Researcher: The target is a DUF4351 domain-containing protein from Nocardia asteroides, possibly just one domain of it.

Target sequence: MSEPEALVTTADRLRAEGELRGRAEGEARGEVRGVVKTLLNQLRLKFGVVPEDVVETVRVADPDDLNRWAGQILTADTIEETLR

Starting nanobody: QVQLQESGGGLVQAGGSLRLSCAASGRTSRIRTMGWFRQAPGKEREFVATVLFIYNRTVYADFVKGRFTLSRDNAKNMVYLQMNSLKPEDTAVYYCGAAKRVLSDGDVAEIDYWGQGTQVTVSS

Folding the sequences together gives this model.
């Protein structure tokens, strides 16, 4: 005696994949925004006034740049060195 | 993905002036530093002047001593090097360089894109 096989239609699979993809993308965007906020806060704490063009540069940067800058701020003496 | 095209080189007498131009094309949105470097025969390529796209801050090598002025036209993705009071030791191939990083020290090793170079020859 075999159990009935669960019916999984193509539509069900596409819906489940869409939900997982949407959740993963939302989490990634949230992580990027979190790094941006943290880095801008650290820049303000360490260097004082952060020029608006630097704020915008951080806000639009891709994750690889943001992650590198987040490490570099620990030893940088200037905003320019942080953004290397 | 980024092309740099220099122009403006040539032969000039000592004390004279030249203006170099560099046009950037392609995927330029990631460029954060542009500028000029030079290489004389038998020597390594050396930093001359760069502009950081943040603040539009210009940085010059010490040997420039106010003789060269770098400027930028954002609308046209152009940088220019006005070279005045030229000396025979300024003879070199001048290269436009661009970097995706902010480079306040003109580090040649960090330049991502180079132009083909334009010859500047200063006769005595």

Numbering runs sequentially along each chain, not by an antibody scheme. Where is the site?

Modeller: On the target's C-terminal helices and loops, where charged residues such as Asp65, Glu80 and Arg84 surround hydrophobic ones. Every structure and effect here is predicted; none is measured. Changes are always in the binder, and the reference is the best design so far.

Researcher: Say we change Arg32 to Tyr in CDR1. The arginine pairs with target Asp65, rests on Trp69 and sits near the like-charged Arg68. Gain, loss or no real change?

Modeller: No real change is predicted, so the start remains the reference. Tyrosine hydrogen-bonds to target Asp65 and lies against Thr57 and Trp69, but binder Arg30 loses its salt bridge to target Asp62. The gains and losses may cancel.

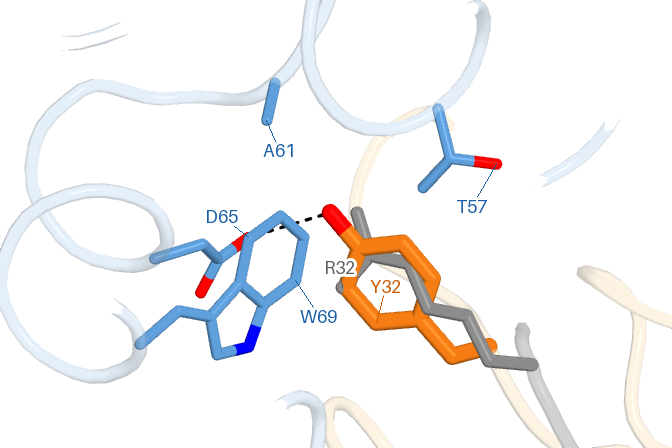
Arg32 to Tyr near target Thr57, Asp65 and Trp69, with the old side chain gray, the new one orange and target residues blue. Throughout, dashed lines are the polar contacts of just the one model drawn; the description keeps to bonds found in a majority of the models.

Researcher: Categorise Arg32 to Tyr together with Ile54 to Val. This CDR2 isoleucine only grazes target Asp53, Val54, Thr57, Glu80 and Leu83.

Modeller: Affinity-enhancing, by prediction, and both changes enter the reference. The valine settles against target Val54, Thr57 and Leu83, while binder Lys100 gains a backbone hydrogen bond with target Arg68. Since tyrosine alone was neutral, the smaller side chain probably makes the difference by seating better.

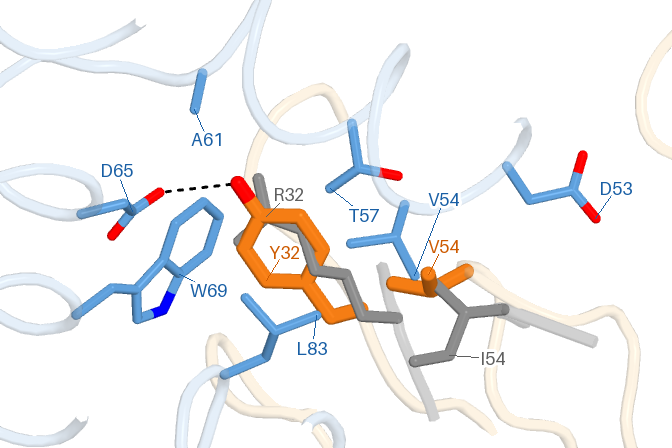
Arg32 to Tyr and Ile54 to Val, with target Val54, Thr57, Asp65, Trp69 and Leu83.

Researcher: Is Arg30 to Lys a gain or a loss? This CDR1 arginine lies on target Asp62 and forms a salt bridge with Asp65, close to Arg68.

Modeller: Seemingly a large loss, with no reliable binding pose predicted. The charge is preserved, so arginine's reach or its flat, hydrogen-bonding guanidinium group may be what counts.

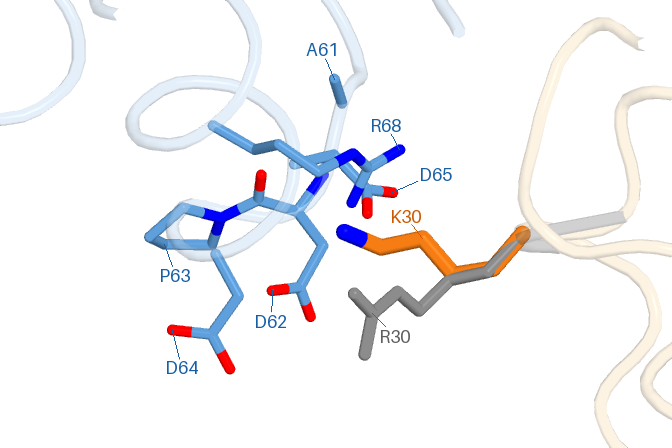
Arg30 to Lys, laid onto the earlier design's pose, near target Asp62, Asp65 and Arg68.

Researcher: In CDR2, Arg57 forms a salt bridge with target Glu80. How does Arg57 to Gly compare with the reference?

Modeller: It is predicted to bind far more weakly, and its placement is uncertain. Glycine cannot pair with the glutamate and may also loosen the loop.

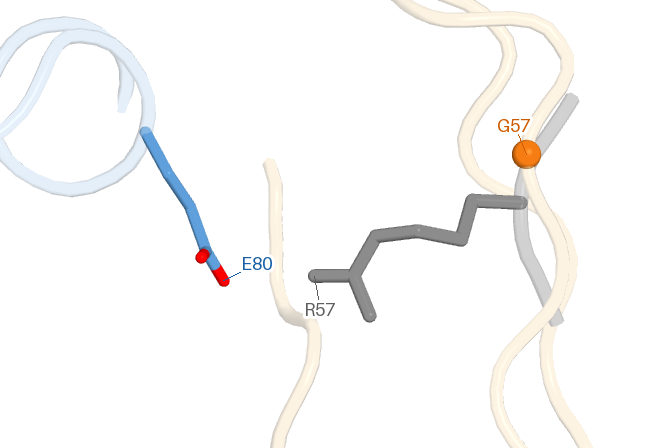
Arg57 to Gly, with target Glu80.

Researcher: Consider Leu52 to Ala, Val54 to Ile and Val102 to Ile. Leu52 brushes target Glu80, Val54 sits against target Val54, Thr57 and Leu83, and Val102 in CDR3 also meets Leu83. Is binding raised, lowered or preserved?

Modeller: Sharply lowered, in the prediction, with no dependable pose. Both isoleucines add bulk near target Leu83, and alanine might undercut CDR2, but their effects cannot be separated.

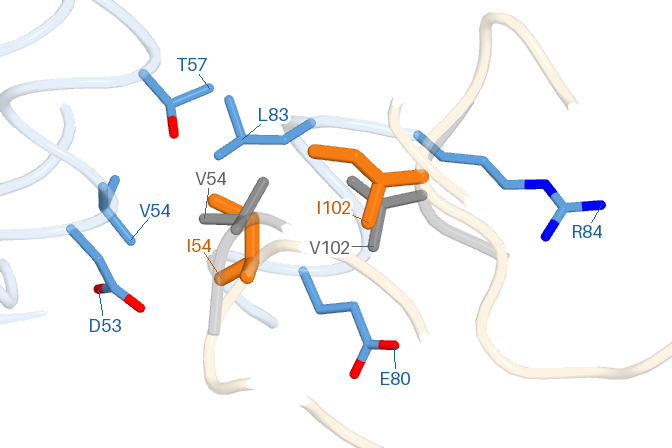
Val54 to Ile and Val102 to Ile, with target Val54, Thr57, Leu83 and Arg84.

Researcher: Say we make Arg30 to Leu and Val54 to Leu, altering the partner of target Asp65 and the contact with target Val54, Thr57 and Leu83. Gain or loss?

Modeller: A large predicted loss, without a credible docked arrangement. Leucine cannot form the salt bridge at 30 and may crowd position 54. Either could be responsible.

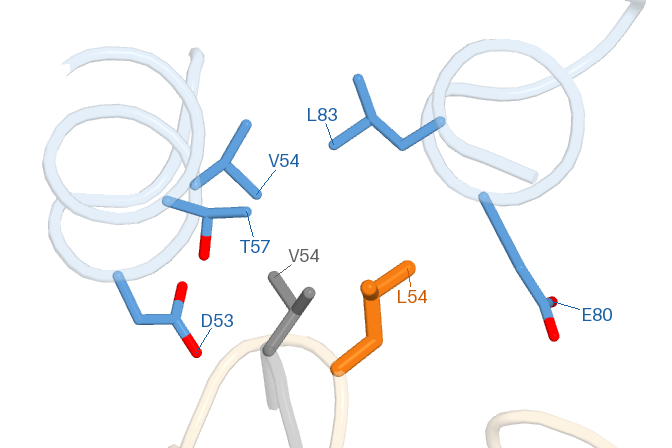
Val54 to Leu, with target Val54, Thr57 and Leu83.

Researcher: Categorise Tyr55 to Phe. This CDR2 tyrosine rests against target Val54 and Glu80.

Modeller: Predicted to be affinity-enhancing, and it becomes the reference. The ring keeps those contacts and adds target Ile79 and Leu83, although binder Leu103 leaves target Arg84. Shedding the polar hydroxyl probably lets it sit deeper in this hydrophobic patch.

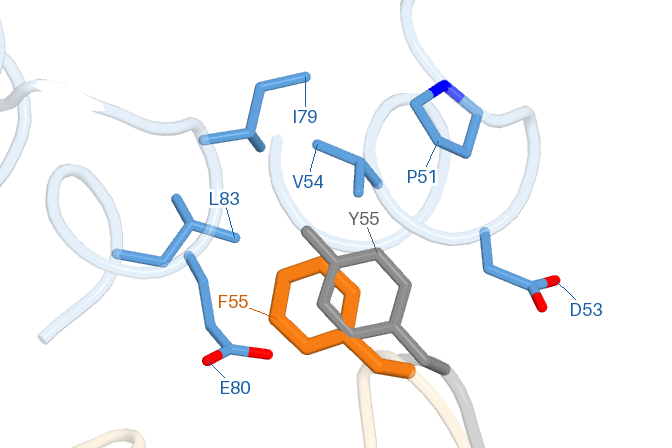
Tyr55 to Phe among target Val54, Ile79, Glu80 and Leu83.

Researcher: In CDR3, is Val102 to Thr with Ala109 to Asp and Ile111 to Tyr a gain or a loss? The valine touches target Leu83; the others make no lasting contact.

Modeller: Seemingly a gain in predicted binding, and all three carry forward. Threonine, similar in shape to valine, hydrogen-bonds to the backbone of target Leu83, and binder Leu52 now rests on target Glu80. That bond is a plausible cause, but Asp109 and Tyr111, still without steady contacts, could act through loop shape.

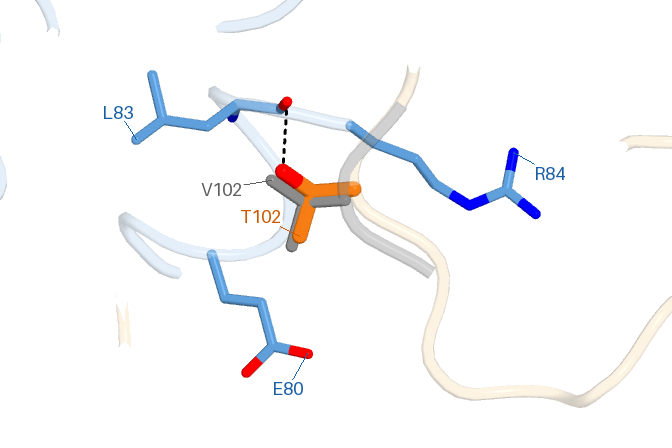
Val102 to Thr, with target Glu80, Leu83 and Arg84.

Researcher: Describe Arg30 to Phe with Tyr32 to Trp. Both current residues engage target Asp65, the arginine also touching Asp62 and the tyrosine Trp69.

Modeller: Computed binding is far weaker than the reference's, with no clear pose. Losing a charge and a hydroxyl while adding bulk probably leaves the aspartate poorly partnered.

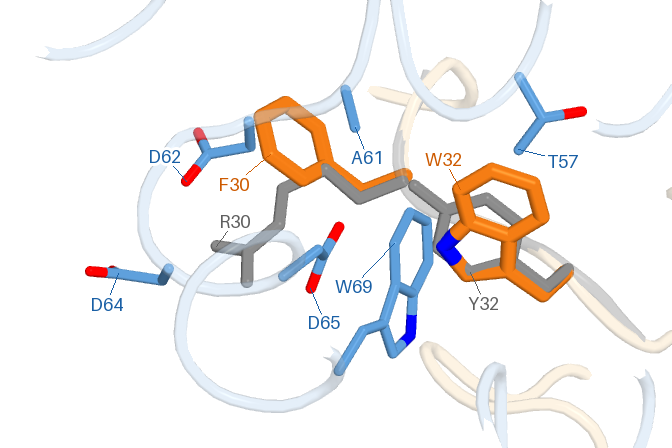
Arg30 to Phe and Tyr32 to Trp, laid onto the earlier design's pose, near target Asp62, Asp65 and Trp69.

Researcher: Consider Arg30 to Thr, Arg57 to Ser and Thr102 to Val. These residues bond to target Asp65, Glu80 and the Leu83 backbone, respectively. What happens to binding?

Modeller: The prediction lowers it greatly and offers no trustworthy pose. Short, neutral side chains cannot replace the salt bridges, and valine has no hydroxyl, so the polar anchors presumably go together.

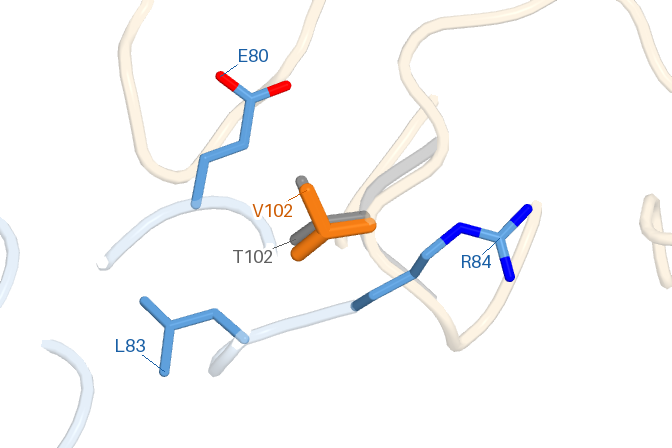
Thr102 to Val, laid onto the earlier design's pose, with target Glu80, Leu83 and Arg84.

Researcher: Say we make Tyr32 to Phe, Val54 to Tyr and Glu110 to Asn. Tyr32 hydrogen-bonds to target Asp65, Val54 lies against target Val54 and Thr57, and Glu110 skims target Arg84. Gain or loss?

Modeller: A large predicted loss, and no convincing complex. The missing hydroxyl at 32 or a big ring in valine's space could explain it, though neither is isolated.

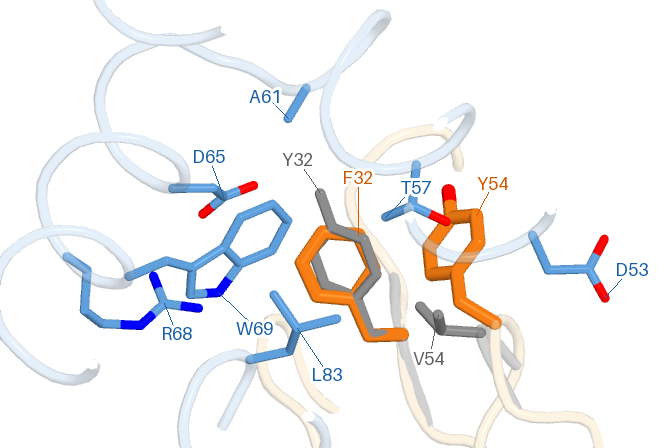
Tyr32 to Phe and Val54 to Tyr, laid onto the earlier design's pose, near target Thr57, Asp65, Trp69 and Leu83.

Researcher: Categorise Arg101 to Lys with Asp105 to Glu. Arg101 lies on target Arg84, near the positive charges of both that residue and Arg68. Asp105 forms a salt bridge with Arg84.

Modeller: Affinity-reducing, by prediction. Lysine still contacts target Arg84, but glutamate hardly reaches it. The longer acid may misplace its charge, although lysine could share the blame.

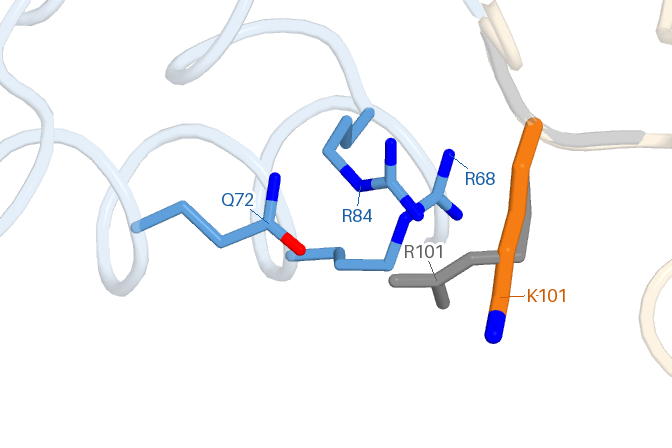
Arg101 to Lys, with target Arg68, Gln72 and Arg84.

Researcher: Is Thr102 to Val with Asp105 to Asn and Glu110 to Arg a gain or a loss? Threonine bonds to the target's Leu83 backbone, while aspartate pairs with its Arg84 and glutamate grazes it.

Modeller: Seemingly a large loss in computed binding. Valine touches target Leu83 without the hydrogen bond, and neither Asn105 nor Arg110 holds a contact. Making the loop more positive near target Arg84 probably hurts too.

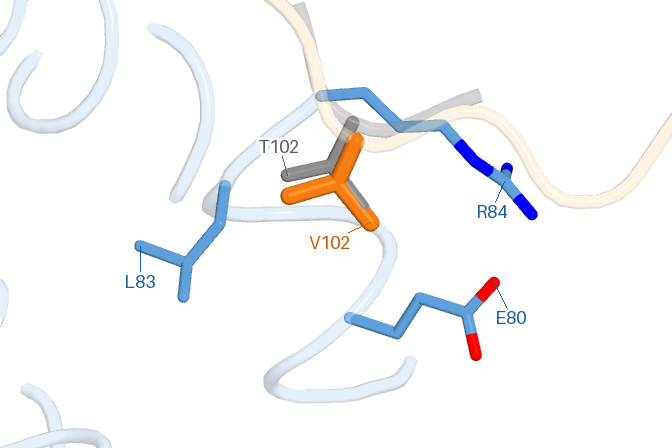
Thr102 to Val beside target Glu80, Leu83 and Arg84.

Researcher: Describe Tyr32 to Arg with Phe55 to Leu. The tyrosine meets target Asp65 and Trp69; the phenylalanine meets target Val54, Ile79, Glu80 and Leu83.

Modeller: It is expected to bind much more weakly, with its pose unresolved. Arginine and tyrosine were about equal at 32 earlier, so I suspect leucine fills the patch poorly, though it is untested alone.

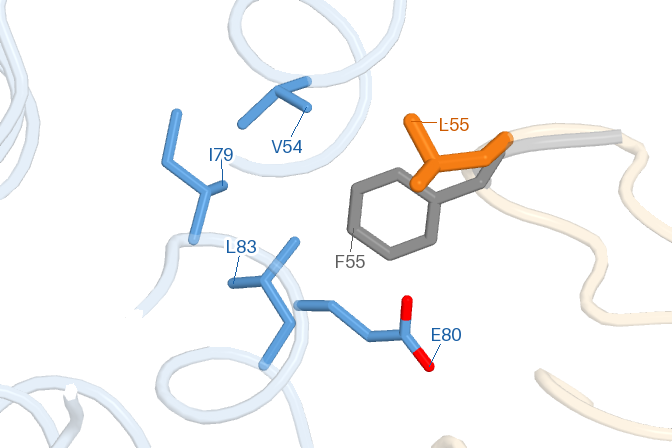
Phe55 to Leu, laid onto the earlier design's pose, among target Val54, Ile79, Glu80 and Leu83.

Researcher: Consider Lys100 to Arg. This CDR3 lysine has a backbone hydrogen bond with target Arg68. Is binding raised, lowered or preserved?

Modeller: Preserved, as predicted, so the reference keeps lysine. Arginine makes only glancing contact with target Arg68, suggesting that the hydrogen bond is not decisive.

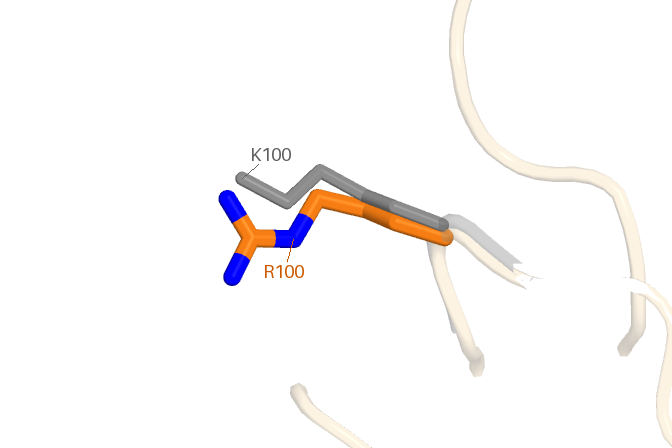
Lys100 to Arg, with no target residue close enough to be drawn.

Researcher: Say we change Arg30 to Tyr, at the contact with target Asp62 and Asp65. Gain or loss?

Modeller: A large predicted loss, with no reliable pose. A neutral hydroxyl apparently cannot stand in for guanidinium beside these acids.

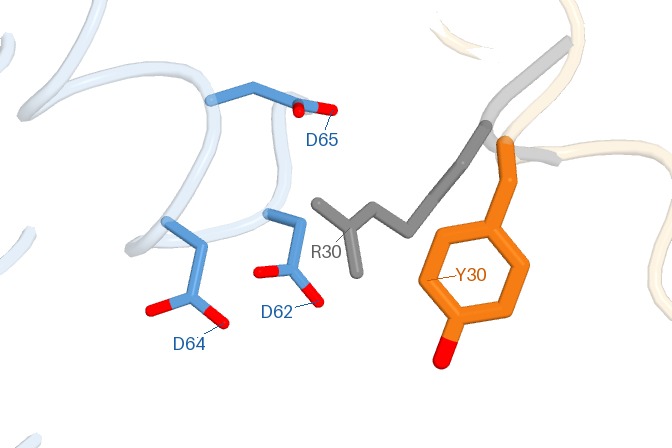
Arg30 to Tyr, laid onto the earlier design's pose, near target Asp62, Asp64 and Asp65.

Researcher: Which design is best overall?

Modeller: The one combining Arg32 to Tyr, Ile54 to Val, Tyr55 to Phe, Val102 to Thr, Ala109 to Asp and Ile111 to Tyr. It is predicted to bind far better than the start, with moderate confidence in its interface.

Final sequence: QVQLQESGGGLVQAGGSLRLSCAASGRTSRIYTMGWFRQAPGKEREFVATVLFVFNRTVYADFVKGRFTLSRDNAKNMVYLQMNSLKPEDTAVYYCGAAKRTLSDGDVDEYDYWGQGTQVTVSS

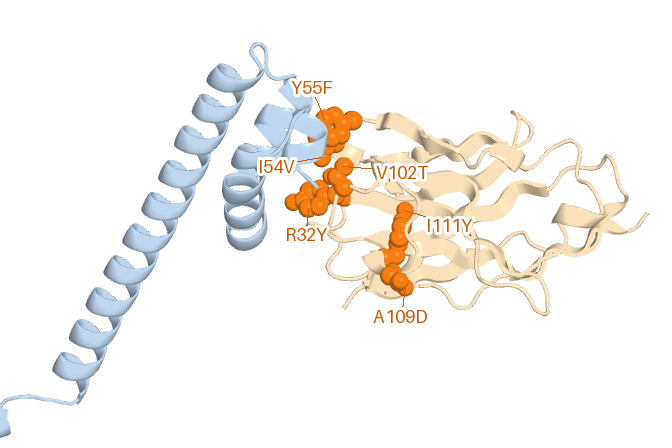
The whole final complex, target pale blue and binder pale orange, with side chains that differ from the start as orange spheres.

Researcher: What does this target want from a binder?

Modeller: The predictions favor a snug hydrophobic centre ringed by polar anchors. Centrally, they prefer a small valine at binder position 54, against target Val54 and Thr57, and phenylalanine at 55, reaching target Ile79 and Leu83. Around these, they favor arginine at 30 for target Asp65, arginine at 57 for target Glu80, and tyrosine at 32 against target Asp65 and Trp69. Threonine at 102 for the target's Leu83 backbone and aspartate at 105 for its Arg84 also look useful, on evidence from combined changes. Position 100 accepts lysine or arginine.

They argue against replacing Arg30, even with lysine, or removing Arg57's side chain. More tentatively, avoid extra bulk at 54, losing the ring at 55 and stripping negative charge from CDR3 near target Arg84.